Q: The target is a four helix bundle protein from Cyanophyceae, with this sequence: MLDEQGLKQKTRCFAIQAIRLVEALPHGLPADELGRQFLRCATTLGIFCRHTCWRSPQARLQQLHDTVYVAEECLYWLELLSESGFLPNSKVEIVVVDITEILAYCFQEIHHLDRSTAVDQVSDVVPHVDPRHR

The starting binder is an 83-residue minibinder: MDSEELKEEAKKKLFKYIQEVRKARKGAKDGKKDLIEQLEKIIYELTSLYDSLSDDDEDIFRLLRIALRLIKRMVNQLKKRQQ

The predicted pose of the binder on its target:
Amino acid sequence: MLDEQGLKQKTRCFAIQAIRLVEALPHGLPADELGRQFLRCATTLGIFCRHTCWRSPQARLQQLHDTVYVAEECLYWLELLSESGFLPNSKVEIVVVDITEILAYCFQEIHHLDRSTAVDQVSDVVPHVDPRHR
Amino acid sequence: MDSEELKEEAKKKLFKYIQEVRKARKGAKDGKKDLIEQLEKIIYELTSLYDSLSDDDEDIFRLLRIALRLIKRMVNQLKKRQQ
Repeated sequence: MLDEQGLKQKTRCFAIQAIRLVEALPHGLPADELGRQFLRCATTLGIFCRHTCWRSPQARLQQLHDTVYVAEECLYWLELLSESGFLPNSKVEIVVVDITEILAYCFQEIHHLDRSTAVDQVSDVVPHVDPRHR
Repeated sequence: MDSEELKEEAKKKLFKYIQEVRKARKGAKDGKKDLIEQLEKIIYELTSLYDSLSDDDEDIFRLLRIALRLIKRMVNQLKKRQQ
């Protein structure tokens, strides 16, 4: 499992791989436009992953979900590039490995933060009411 | 189980399954026939969770969609290598 430093390295490697994939695209529309969209989201993913460090728990949770959103966009553009025939599936799978590791980190941290938030709510109270009876 | 409890259970399963997929990818090295069956069971379970959620919570639906996309893609790649 990645730690914070490993996440930073992985997202940098992913962004560099995205640059290499875009360089390999055939020239012309629509491949040029799909390449621009993919490169934008891949580099945004790197920036967002750095923002998950050094935040309050609630802000970090929101940033992690935003990071997952950007990762989903990256996969969408990669899927279009592969299905359109602009990139061979083997090159796409290399970067999907990196996205899998980034998402595994995000899912771990979301799961961890959700448990921490639930514990804080319980300690204050009023009888715990089963949510099914609201 | 209400909507929020279903979402928390789905997050727990997503975390568990992504870790299993990550470990399987590192260990498999293109050799394990039972890996495809394991991943297909995970796809079935996550699809059932996706279909059982009635809420428009974009966050949990996004987590489920991306996990399903990754795992289905891995299954397809493993099947191509076996052919």

Where do they meet?

A: Two binder helices lie against a largely helical site. The first meets target Ala104, Phe107 and His111, while the second runs past target Val68, Leu75 and Leu103. Binder arginines pair with target Glu72, Glu79, Glu93 and Glu101. All structures and binding effects here are computed predictions, not experimental findings.

Q: With that design as the parent sequence, does R69M improve complementarity at the interface?

A: Binder Arg69, in the second helix, rests on target Leu75 and forms a salt bridge with Glu79. Predicted binding worsens with the replacement, and no reliable bound arrangement emerges. Methionine keeps a long side chain but has no charge, so losing the salt bridge is a likely cause.

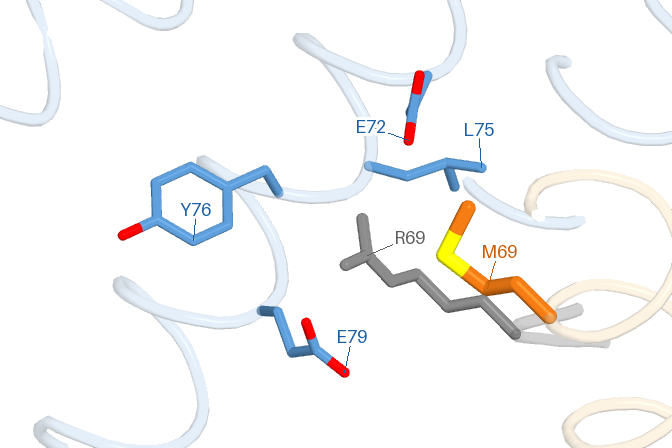
R69M is shown with the old side chain in gray, the new one in orange, and target Glu72, Leu75, Tyr76 and Glu79 in blue. Here and below, any dashes link polar atoms that lie close in one sampled model; the text counts only contacts that most of the models share.

Q: Is complex formation favoured or disfavoured by L63Y?

A: Binder Leu63, in the second helix, sits among target Val68, Phe107 and Ile110. Formation is predicted to be disfavoured, and the variant cannot be placed with confidence. Tyrosine's ring and hydroxyl may be too bulky and polar for this hydrophobic patch.

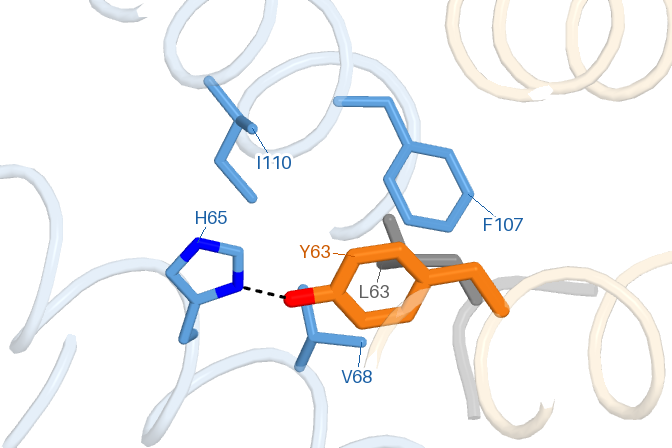
L63Y is shown with target His65, Val68, Phe107 and Ile110.

Q: I'm thinking about E5D for the binder. Worth it?

A: Binder Glu5, early in the first helix, makes no lasting contact with the target. No real change in binding is expected, so the parent sequence stays. Aspartate makes no lasting contact either and keeps the charge, which probably explains the indifference.

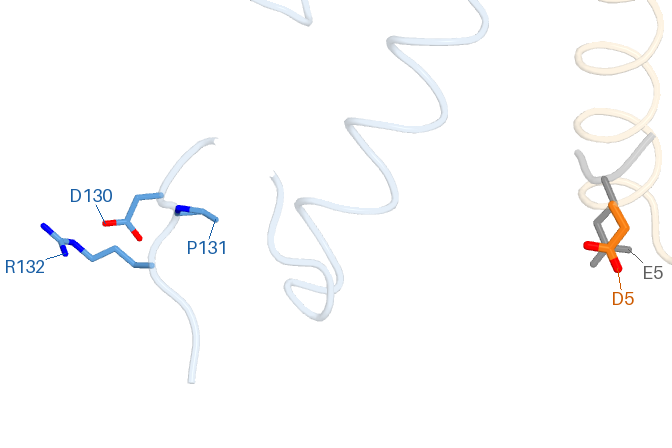
E5D is shown with target Asp130, Pro131 and Arg132.

Q: Does I18L compromise recognition of the target?

A: Binder Ile18, in the first helix, lies against target Ala104 and Phe107. Yes, predicted recognition suffers, and the variant finds no convincing position. Leucine is the same size but branches farther from the backbone, suggesting that shape matters here as well as hydrophobicity.

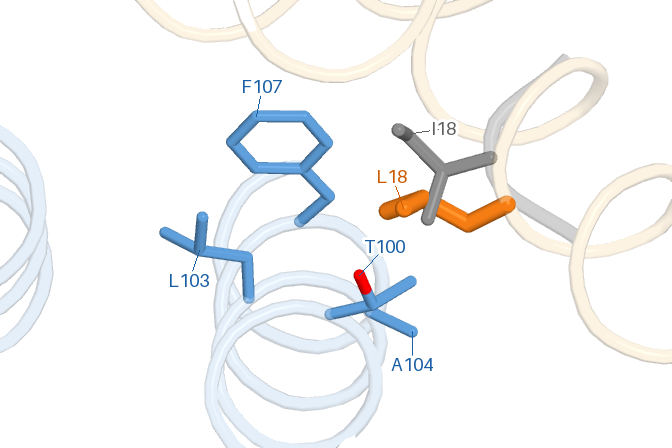
I18L is laid onto the earlier design's pose, beside target Thr100, Leu103, Ala104 and Phe107.

Q: Does I66L make the interface more complementary?

A: Binder Ile66, in the second helix, nestles among target Ala71, Glu72, Leu75 and Leu103. No, modelled binding worsens, leaving the new contacts uncertain. Such enclosed surroundings may fit isoleucine's branching and leave little room for another shape.

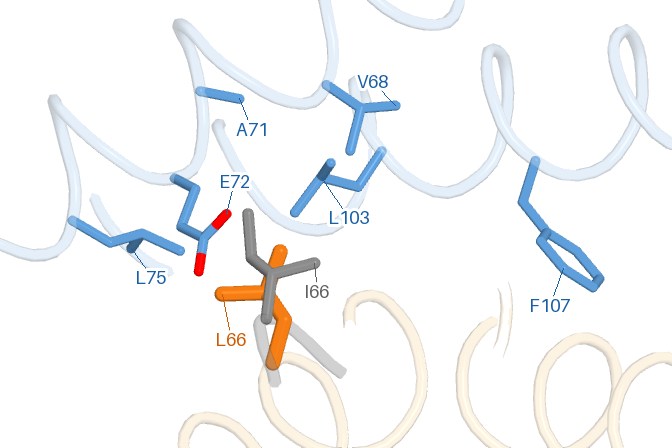
I66L is shown with target Ala71, Glu72, Leu75 and Leu103.

Q: Does R73L favour or disfavour complex formation?

A: Binder Arg73, in the second helix, hydrogen-bonds to target Asn89, touches Glu93 and Val96, and forms a salt bridge with Glu93. The replacement is predicted to favour formation, and this variant becomes the parent sequence.

Leu73 keeps only the contact with target Val96, and the binder shifts. Binder Tyr17 gains target Thr100, while binder Ile18 trades Ala104 for Thr100 and Glu101. Binder Lys11 loses its salt bridge to target Asp114, and binder Phe15 leaves Gln108. Leucine may suit the hydrophobic valine, or removing arginine's polar links may let both helices settle better.

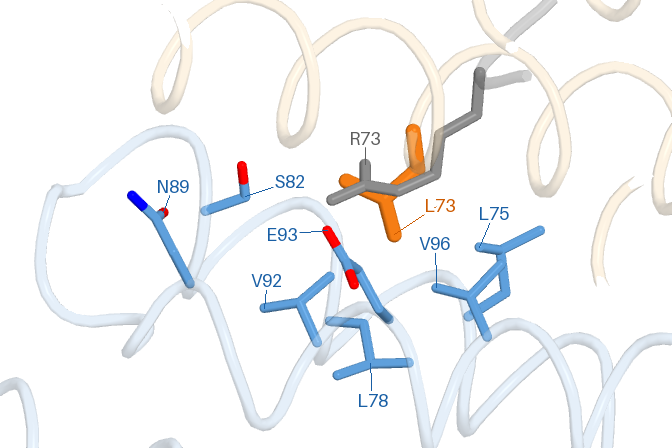
R73L is shown with target Asn89, Val92, Glu93 and Val96.

Q: Would L70Q be worth making?

A: Binder Leu70, in the second helix, now touches target Leu75, Val96, Ile99 and Thr100. Probably, yes: a large gain in binding is predicted, and L70Q joins R73L in the parent sequence.

Gln70 retains target Leu75 and Val96 as the binder moves again. Binder Tyr17 and Ile18 reach target Val97, and binder Arg22 forms a salt bridge with Asp98. Meanwhile binder Arg69 leaves target Leu75, and binder Leu73 and Met74 leave Val96. Glutamine shows no new hydrogen bond to the target, so the benefit may come from repositioning the first helix.

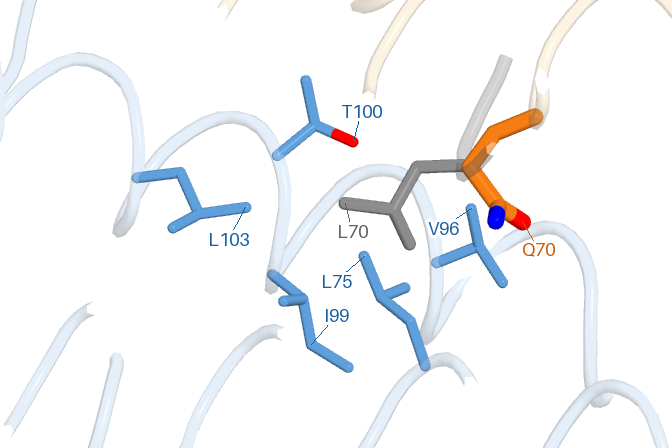
L70Q is shown with target Leu75, Val96, Ile99, Thr100 and Leu103.

Q: Is recognition compromised by I18V?

A: Binder Ile18 now rests on target Val97 and Glu101. Yes, predicted recognition is severely compromised. The binder shifts, and Val18 only grazes target Met1 and Ala104. Valine keeps the branching but is one carbon smaller. Together with I18L, this suggests the position needs both isoleucine's reach and its shape.

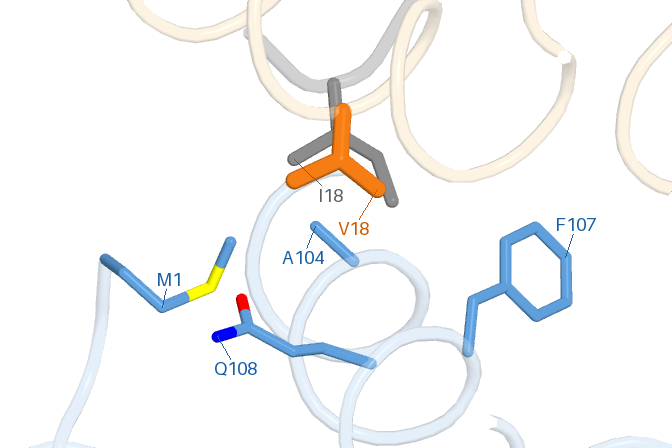
I18V is shown with the old binder laid onto the new pose, beside target Met1, Ala104, Phe107 and Gln108.

Q: Does L63I+I66Y improve complementarity?

A: Binder Leu63 contacts target Leu103, Ala104 and Phe107, and binder Ile66 contacts Glu72, Leu103 and Phe107. No, computed binding is far worse, with no dependable picture of the complex. A tyrosine could crowd the site that already disfavours leucine at 66, but this variant cannot separate the two replacements.

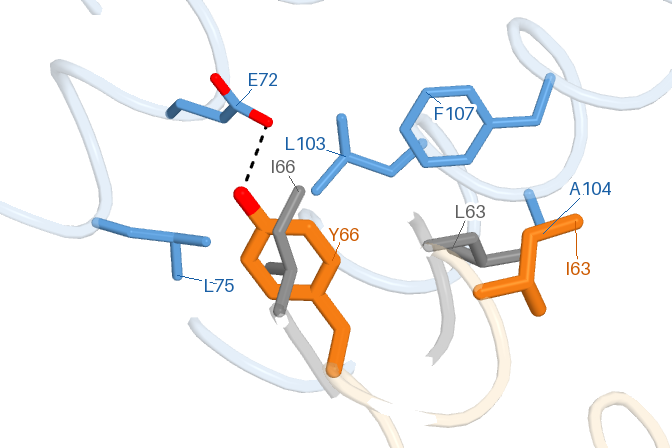
L63I+I66Y is shown with target Glu72, Leu75, Leu103, Ala104 and Phe107.

Q: Is the complex favoured or disfavoured by L14A?

A: Binder Leu14, in the first helix, leans on target Thr100. The complex is strongly disfavoured in the prediction, and its geometry is unresolved. Alanine probably leaves a gap where leucine fills space against the target or within the binder.

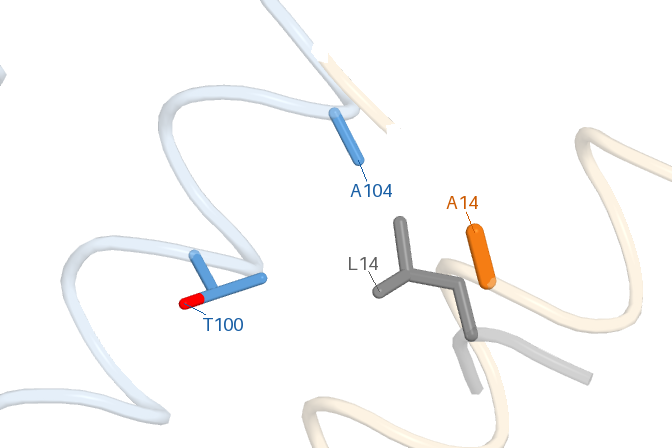
L14A is laid onto the earlier design's pose, beside target Thr100 and Ala104.

Q: How about F15Y? Worth it?

A: Binder Phe15, in the first helix, touches target Met1. Not for binding, which is expected to stay about the same, so the parent sequence keeps phenylalanine. Tyr15 holds on to target Met1 and adds Glu101 and Ala104. The shared ring may be what counts, since the extra contacts bring no clear benefit.

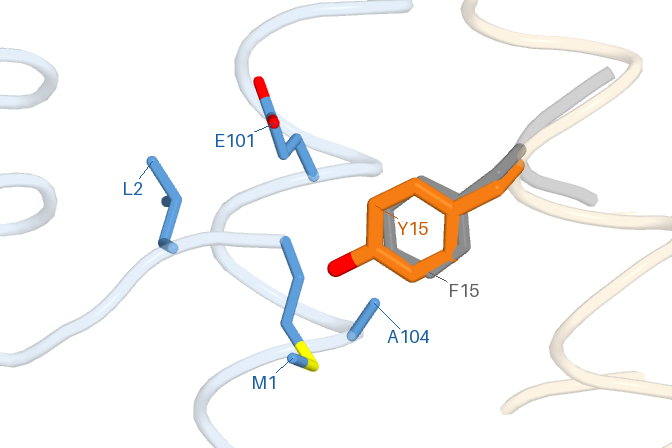
F15Y is shown with target Met1, Leu2, Glu101 and Ala104.

Q: Does R62H compromise recognition?

A: Binder Arg62, in the second helix, forms a salt bridge with target Glu72 and lies against Phe107. Yes, a large loss of recognition is predicted, and no trustworthy binding mode appears. Histidine is shorter and mostly uncharged at neutral pH, so it probably cannot maintain the pairing with Glu72.

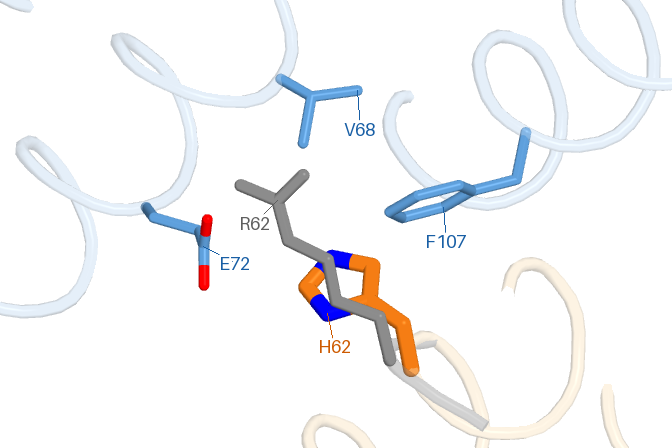
R62H is laid onto the earlier design's pose, beside target Val68, Glu72 and Phe107.

Q: Does F15L give a better fit to the target?

A: Binder Phe15 still has target Met1 as its partner. No, modelled binding falls sharply, and the variant's placement is uncertain. Since tyrosine is tolerated, an aromatic ring seems important, although the Met1 contact alone hardly explains so large an effect.

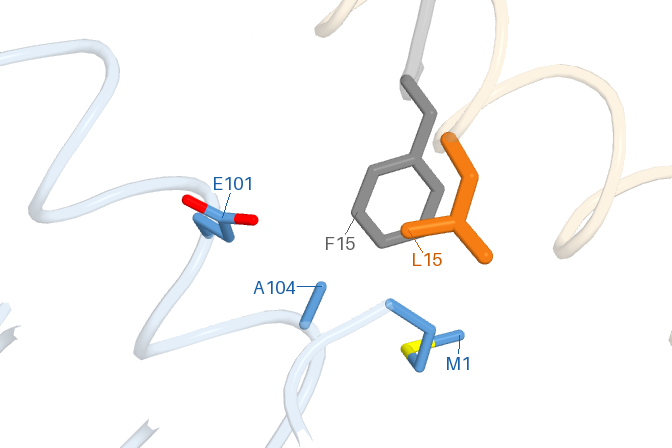
F15L is laid onto the earlier design's pose, beside target Met1, Glu101 and Ala104.

Q: Is complex formation favoured or disfavoured by K11E+L63I?

A: Binder Lys11, in the first helix, only brushes target Gln108, while binder Leu63 sits against Leu103, Ala104 and Phe107. Formation is predicted to be favoured, and both replacements enter the parent sequence.

Glu11 lies against target Phe107 and Gln108 and hydrogen-bonds to His111. Ile63 contacts target Val68, Leu103, Cys106 and Phe107. As the pose shifts, binder Glu4 gains a salt bridge to target Arg115, and binder Lys7 reaches Phe107. Binder Tyr17 leaves target Val97, and binder Asp59 moves away from Phe107 and the similarly charged Asp114.

Better polar pairing and hydrophobic fit may both contribute, and neither replacement can take sole credit. Because Ile63 is accepted here, I66Y looks the likelier problem in the earlier pair.

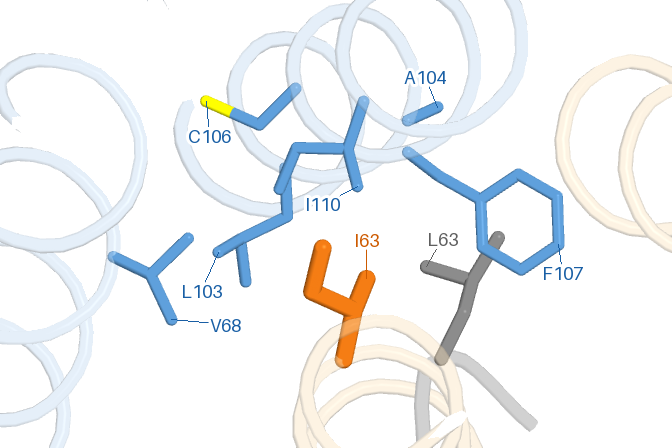
L63I is shown with target Val68, Leu103, Cys106 and Phe107.

Q: I'm considering M74Q. Is it worthwhile?

A: Binder Met74, in the second helix, touches target Glu93. Little change in binding is expected, so methionine stays. Gln74 has no persistent target contact, which suggests the original one contributes little.

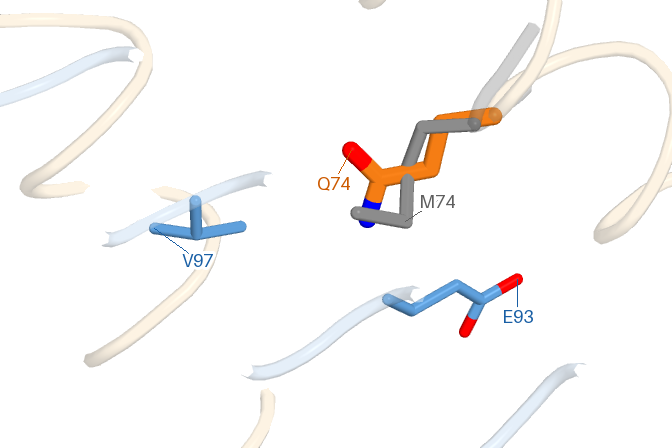
M74Q is shown with target Glu93 and Val97.

Q: Does F15Y compromise recognition in the present parent sequence?

A: Binder Phe15 again rests on target Met1. No, predicted recognition is essentially unaffected, and the replacement is not carried forward. Tyr15 touches target Met1 and Ala104 and hydrogen-bonds to Gln108. That bond may merely repay the cost of taking the hydroxyl out of water.

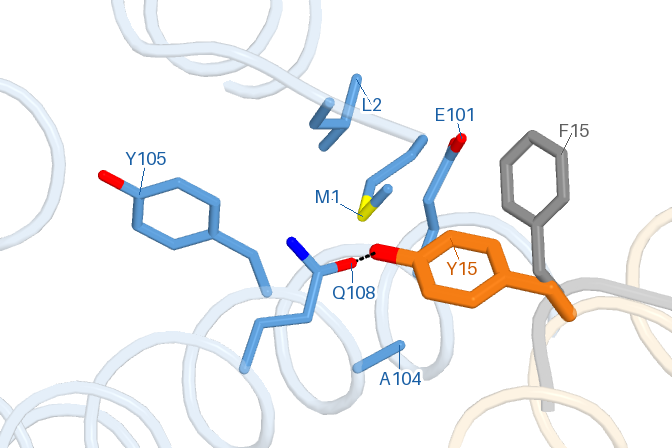
F15Y is shown with target Met1, Ala104, Tyr105 and Gln108.

Q: Which design comes out best overall?

A: It is K11E+L63I+L70Q+R73L, predicted to bind far better than the starting design, with a confidently modelled interface. Its sequence is: MDSEELKEEAEKKLFKYIQEVRKARKGAKDGKKDLIEQLEKIIYELTSLYDSLSDDDEDIFRILRIALRQIKLMVNQLKKRQQ

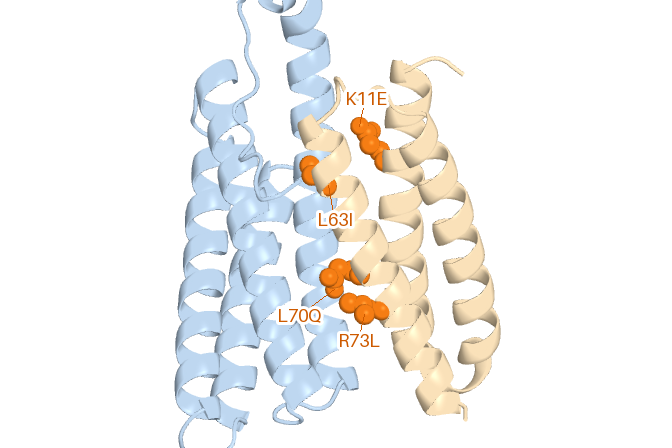
The whole final complex is shown with the target in pale blue, the binder in pale orange, and side chains that differ from the start as orange spheres.

Q: What does this target want from a binder?

A: The predictions favour closely fitted hydrophobic side chains along target Val68, Val97, Leu103, Ala104 and Phe107. The binder supplies Leu14 and Ile18 from its first helix and Ile63 and Ile66 from its second, with an aromatic ring at 15 beside target Met1.

Around that core, they favour complementary charges: binder Arg62 with target Glu72, Arg69 with target Glu79, and Arg22 with target Asp98 and Glu101. Binder Glu4 and Glu11 suit the end bearing target His111 and Arg115. The case for Arg22 and Glu4 rests on contacts alone, and Glu11 is favoured only in combination with Ile63. Glutamine at 70 and leucine at 73 are each preferred, possibly for how they seat the whole binder.

The predictions argue against shrinking binder Leu14, exchanging Ile18 for leucine or valine, exchanging Ile66 for leucine, or removing the ring at 15. They also disfavour giving up the arginines at 62 and 69, and placing tyrosine at 63 or, probably, 66. Aspartate at 5, tyrosine at 15 and glutamine at 74 are tolerated without a predicted gain.